Q: What is the starting design, and how does it sit on its target?

A: The target is UPF0102 protein KGY41_08180 from Desulfovermiculus: MVARHLRYGRFGEEMARAFLVSQGYEVVGLNWRCRYGELDLVCRTQQTVVFVEVKTRNTATLETPAEALTPRKQSKLIKSASLFLSQHKLWHVQSRFDLVSVYIQTHHCQVDHVPDAFSASHPVGRGHSHWQPW

The binder is a nanobody: QVQLQESGGGLVQPGGSLRLSCAASGFTFSDYLMRWYRQAPGEEREFVAFIKDDGSDTNYADSVKGRFTISRDNGKNTLYLQMNSLKPEDTAVYFCVANRLFGRRSWGQGTQVTVSS

In silico complex, binder last:
Amino acid sequence: MVARHLRYGRFGEEMARAFLVSQGYEVVGLNWRCRYGELDLVCRTQQTVVFVEVKTRNTATLETPAEALTPRKQSKLIKSASLFLSQHKLWHVQSRFDLVSVYIQTHHCQVDHVPDAFSASHPVGRGHSHWQPW
Amino acid sequence: QVQLQESGGGLVQPGGSLRLSCAASGFTFSDYLMRWYRQAPGEEREFVAFIKDDGSDTNYADSVKGRFTISRDNGKNTLYLQMNSLKPEDTAVYFCVANRLFGRRSWGQGTQVTVSS
């Protein structure tokens, strides 16, 4: 049910998953939890492990992309991804972080995919002295 | 700017040992994931070993498990590779590699290890 807050987020995650599969990504983890937090989606493509954060957006959601990836959130994602890589013995594989935004409107749904969202060319939610994309 | 300098390579007899070092500068070493890679003549670069930024986790290629030990000293900004029971197939240029998770990899210039039969 899209009206409920929890089901609204689950719908957004399903749309992100379907989109990524349609783009050739293989989903290898869904809502993977650990002591540092949760990884929304973990995918593989072209010998890369891709960690995906999913943000569901509507008129009630006023958060900018930069606000969505605060320094604290980035730290938790790094720790969670590190634990995933250790447990699955994937440290030899290249890793990437992506942001997927799902916009849910009355008459359509749009998916925006930002590959490599931690890169120096995409300054997303960084702290000044503690985190620099470059 | 990330700067990495490998040292400790050389010529060694089969069954011998070497300890490689990688001195790091220009970045906060304790925030970086560290790896050793190697490249034999005419071959692609091959993963050797990984160590997490705080040293709490390590991984090894199957070909070196039990013989090689990766370690780091975050107080000295130095990465190490202890190589024991060396074999001719370990002959390669060894590279130190640094990155933050989700960051671009920075590579050292490499140090030659030659295991003569």

Numbering runs sequentially along each chain, without an antibody scheme. Structures and binding outcomes alike are computed, not measured.

The binder's L33, F50 and N59 gather around target W91, whose backbone hydrogen-bonds to binder R35. In CDR3, L101 and F102 lean against the target's helical I78 and A81, F102 also reaches strand residues F51 and F97, and R105 hydrogen-bonds to target Q94.

Q: Compare the L33I, G103N candidate with the starting design: which is predicted to bind more tightly?

A: The starting design. Originally, L33 in CDR1 touches target W91, while G103 in CDR3 has no steady partner. The candidate cannot be placed reliably, so the cause is unclear and neither replacement is kept.

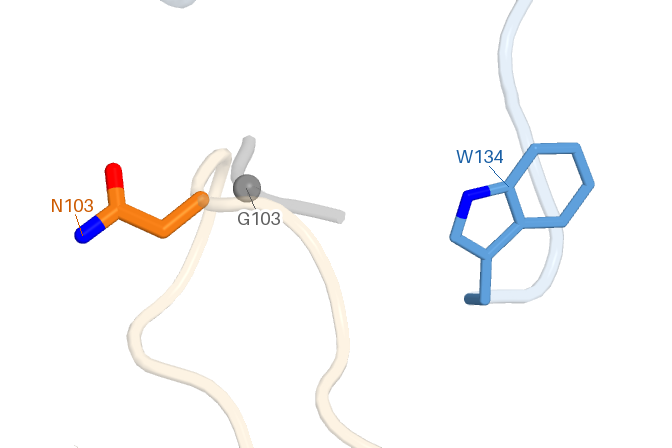
G103N near target W134, with old side chains gray, new ones orange and target residues blue. Here and below, any dashes link polar atoms that lie close in one sampled model; the text goes by what most predictions agree on, which may be fewer bonds.

Q: Relative to the start, is the D53H, R105Q candidate a tighter or a looser binder?

A: Tighter, by prediction, and it becomes the current lead. In CDR2, D53 had no lasting contact, whereas histidine meets target W134, plausibly because one ring suits another. Q105 keeps the hydrogen bond to target Q94 and also rests against it, and binder R35 gains a bond to Q94. Either replacement could be responsible.

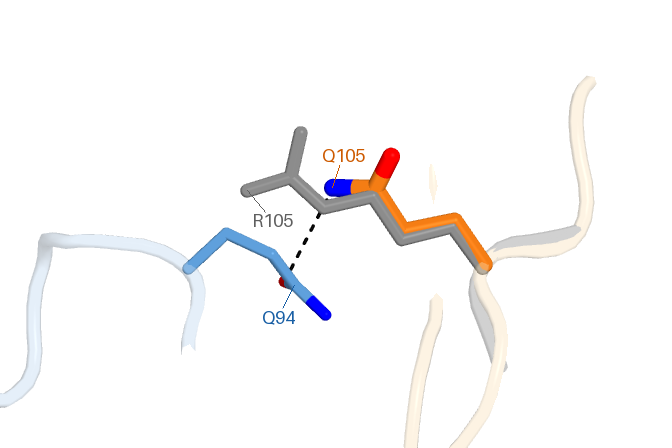
R105Q beside target Q94, with the old binder laid onto the new pose.

Q: Does F50L with F102R sacrifice binding strength?

A: Yes, predicted strength falls sharply. In the current lead, F50 in CDR2 covers target W91 and H92, and F102 nestles among target I78, A81, L85 and F97. No dependable pose emerges for the candidate. Charged arginine probably suits that greasy patch poorly, and leucine offers less surface than a ring.

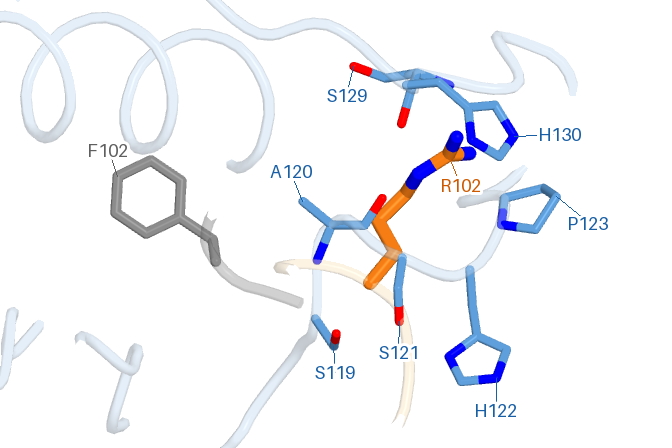
F102R near target S119 to P123, S129 and H130, with the candidate laid onto the earlier pose.

Q: Does the G103R, Q105L candidate retain less affinity than the current lead?

A: Yes, it is expected to retain less. G103 only grazed the target, while arginine reaches target A120, S121 and H130. But leucine at 105, though still touching target Q94, cannot hydrogen-bond to it, and binder F102 leaves target F51. The new contacts apparently do not cover these losses.

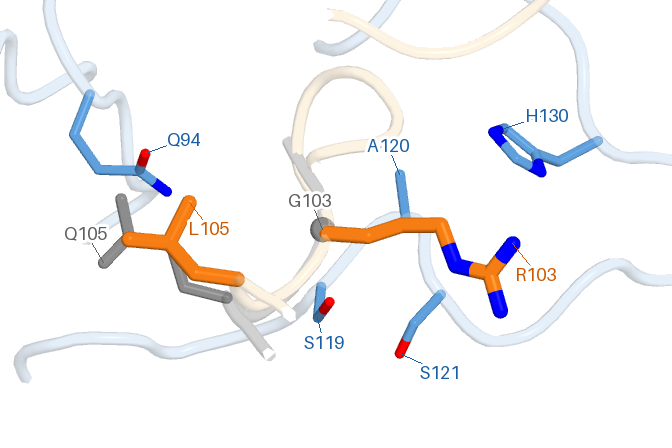
G103R and Q105L with target Q94, S119, A120, S121 and H130.

Q: True or false: D31R with L33E would boost affinity.

A: False; computed affinity drops steeply. Both CDR1 positions engage target W134 in the current lead, D31 through a backbone hydrogen bond and L33 through nonpolar contact. The candidate's placement is uncertain, but a charged glutamate beside tryptophan may be costly.

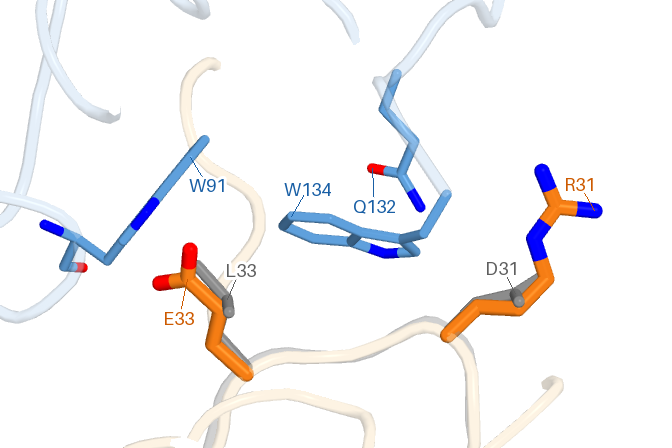
D31R and L33E near target W91, Q132 and W134, with the candidate laid onto the earlier pose.

Q: Which binds more tightly, the L33F, L101P candidate or the current lead?

A: The candidate, according to the prediction, so both replacements carry forward. Position 33 trades target W134 for W91. L101 touched target W91, P133 and W134, and proline keeps only W134. Binder F102 gains both tryptophans while leaving target F51. Added aromatic contact or a stiffer CDR3 could explain the gain.

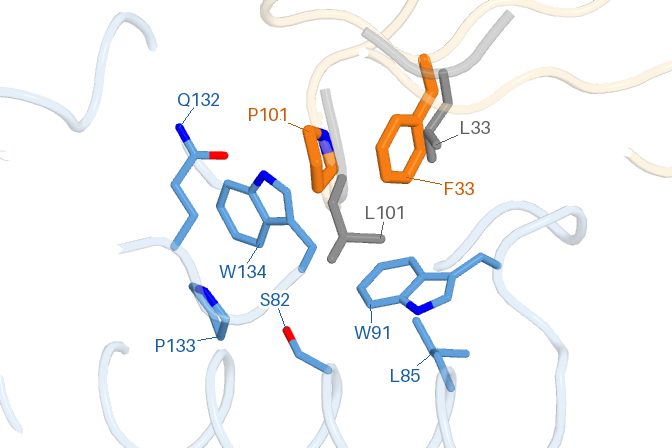
L33F and L101P with target S82, L85, W91 and Q132 to W134.

Q: Is the H53F, P101W candidate tighter or looser than this new lead?

A: Far looser, in the prediction. Binder H53 and P101 both rest against target W134, and with the larger rings there is no trustworthy pose. Tryptophan at 101 may crowd the site or reshape CDR3.

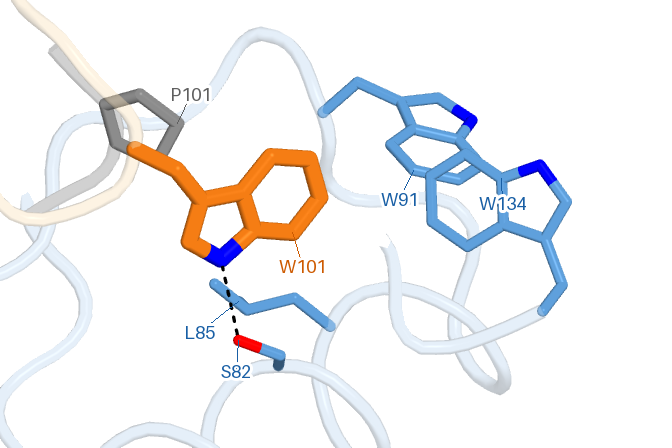
P101W among target S82, L85, W91 and W134.

Q: Does F33I with F50D cost binding strength?

A: Yes, the expected cost is large. Both binder phenylalanines flank target W91, and F50 also meets H92. The candidate has no convincing placement, plausibly because it removes both rings and puts a charge where nonpolar surface was.

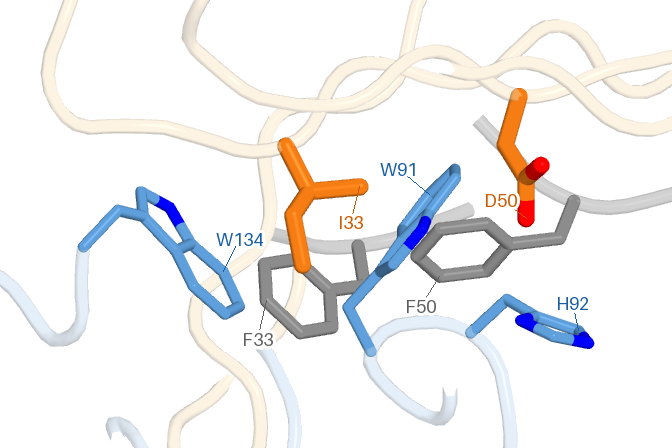
F33I and F50D beside target W91, H92 and W134.

Q: Does the Y32T, N59Y candidate hold less affinity than the current lead?

A: Yes, much less is predicted. Position 32 in CDR1 has no steady contact either way, and position 59 in CDR2 touches target H92 either way, so local contacts explain little. Elsewhere, binder R35 and G103 lose hydrogen bonds to target Q94, and F102 loses target W134.

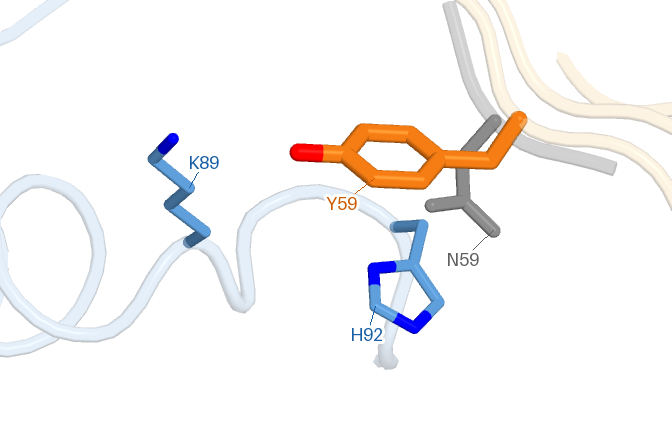
N59Y with target K89 and H92.

Q: True or false: F33M with H53R would raise affinity.

A: False; modelled affinity falls a long way. Methionine keeps target W91 and adds W134, while arginine keeps W134 and hydrogen-bonds to target Q132. However, binder F102 gives up both tryptophans and regains target F51, and R35 loses its bond to target Q94. Flexible chains may support this aromatic cluster less well than rings.

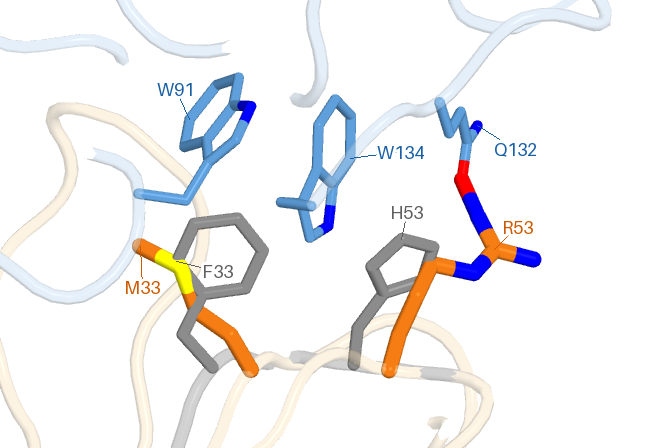
F33M and H53R with target W91, Q132 and W134.

Q: Compare the P101L, Q105R candidate with the current lead: which binds more tightly?

A: The current lead, by a wide predicted margin. Its P101 touches target W134 and its Q105 bonds to target Q94. Restoring both starting residues leaves no reliable pose, suggesting that at least one of these earlier replacements matters in the present setting.

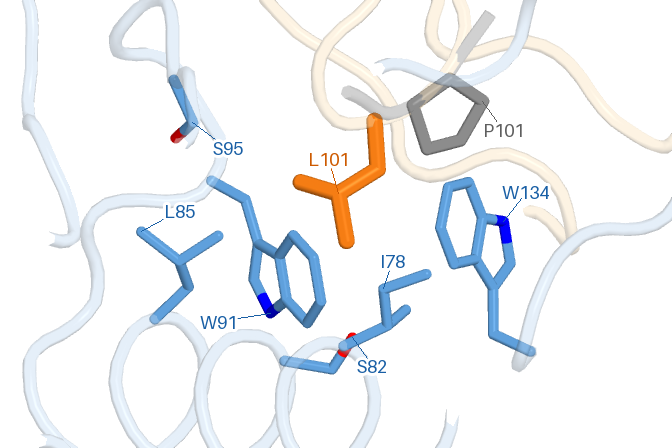
P101L among target I78, S82, L85, W91, S95 and W134.

Q: Is the R35T, F102Y candidate a tighter or a looser binder?

A: It is predicted to be much looser. R35 in CDR1 hydrogen-bonds to target Q94 and the backbone of W91 and H92, while F102 fills the hydrophobic patch. The candidate's pose is unresolved, but threonine is probably too short for those bonds, and tyrosine's hydroxyl may be awkward to bury.

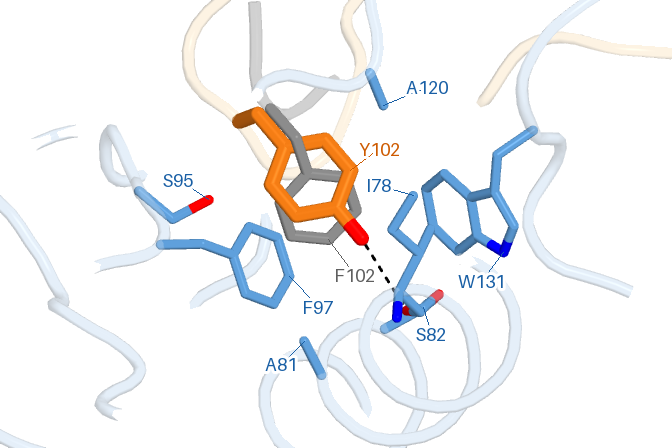
F102Y with target I78, A81, S82, S95, F97, A120 and W131.

Q: Does P101E with R104K give up binding strength?

A: Yes, a great deal, as computed. Position 101 exchanges target W134 for W91 and a hydrogen bond to target S82. Position 104 in CDR3 goes from brushing target D116 to brushing S121 and H122. The binder shifts: F102 loses target W91 and its backbone bond to A120, and R35 loses target Q94. The new bond seems poor compensation.

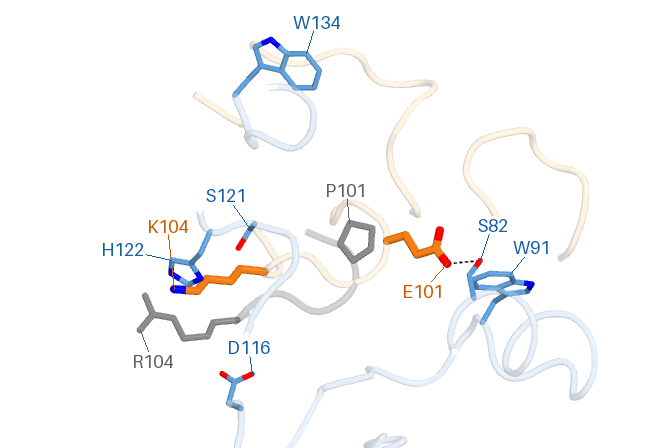
P101E and R104K with target S82, W91, D116, S121, H122 and W134.

Q: Does the Y32S, F50A candidate retain less affinity?

A: Yes, far less by prediction. Binder Y32 has no stable partner in the current lead, but F50 lies against target W91 and H92, which alanine could hardly cover. With no credible pose for the candidate, that explanation remains an inference.

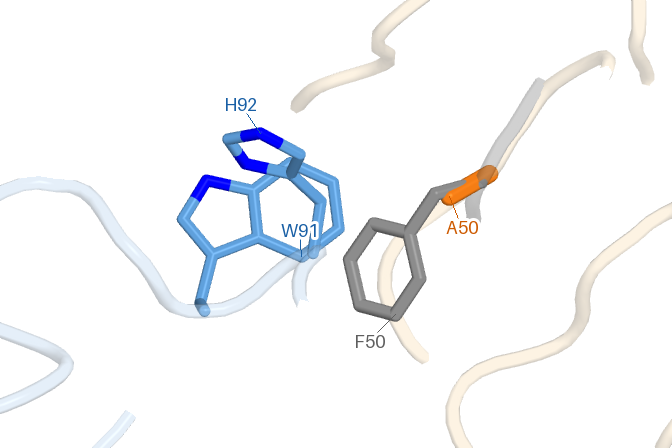
F50A beside target W91 and H92.

Q: True or false: N99Q with R100Y would boost affinity.

A: True, predicted affinity goes up, and both CDR3 replacements stay. Glutamine preserves asparagine's hydrogen bond to target Q94. R100 touched only target P123, whereas tyrosine spreads along A120 to P123 and reaches W134. Binder D31 and Y32 also engage target H122. This broader coverage seems to outweigh the lost bonds from binder R35 and G103 to Q94, and F102's lost contact with target S95.

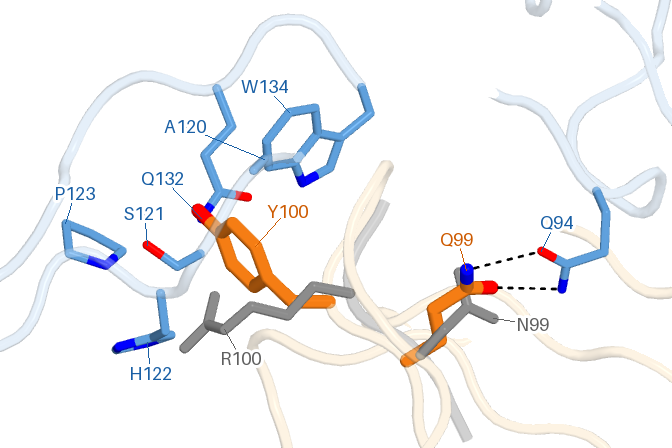
N99Q and R100Y with target Q94, A120 to P123, Q132 and W134.

Q: Which design is best overall?

A: The one carrying L33F, D53H, N99Q, R100Y, L101P and R105Q. It has a confidently modelled interface and is predicted to bind far better than the start: QVQLQESGGGLVQPGGSLRLSCAASGFTFSDYFMRWYRQAPGEEREFVAFIKHDGSDTNYADSVKGRFTISRDNGKNTLYLQMNSLKPEDTAVYFCVAQYPFGRQSWGQGTQVTVSS

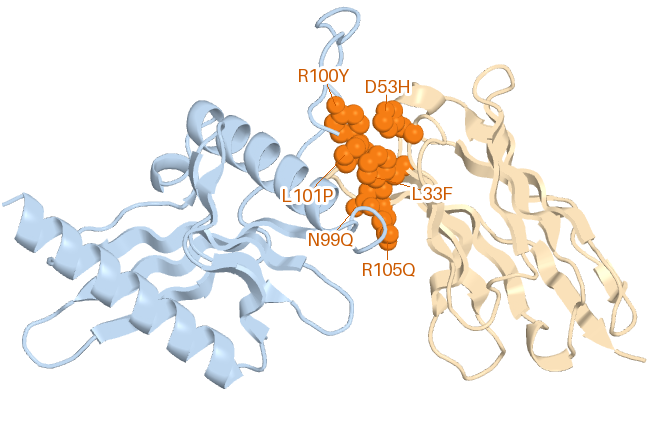
The final complex, with the target pale blue, the binder pale orange and the changed side chains as orange spheres.

Q: What does this target want from a binder?

A: Replacements came in pairs, so individual roles are inferred. The predictions favor phenylalanine at binder position 102, set against target I78, A81, L85 and F97, with a backbone bond to A120. They favor rings around target W91 and W134, supplied by binder F33, F50, H53 and compact P101, and a broad tyrosine at 100 along the target's A120 to P123 loop. Polar partners complete the site: binder R35 for the backbone of target H92, Q99 for target Q94, and D31 for target H122.

The predictions argue against charges at binder positions 33, 50, 101 and 102, smaller side chains at 35 and 50, extra bulk at 101, and new contacts that come at the expense of F102's fit.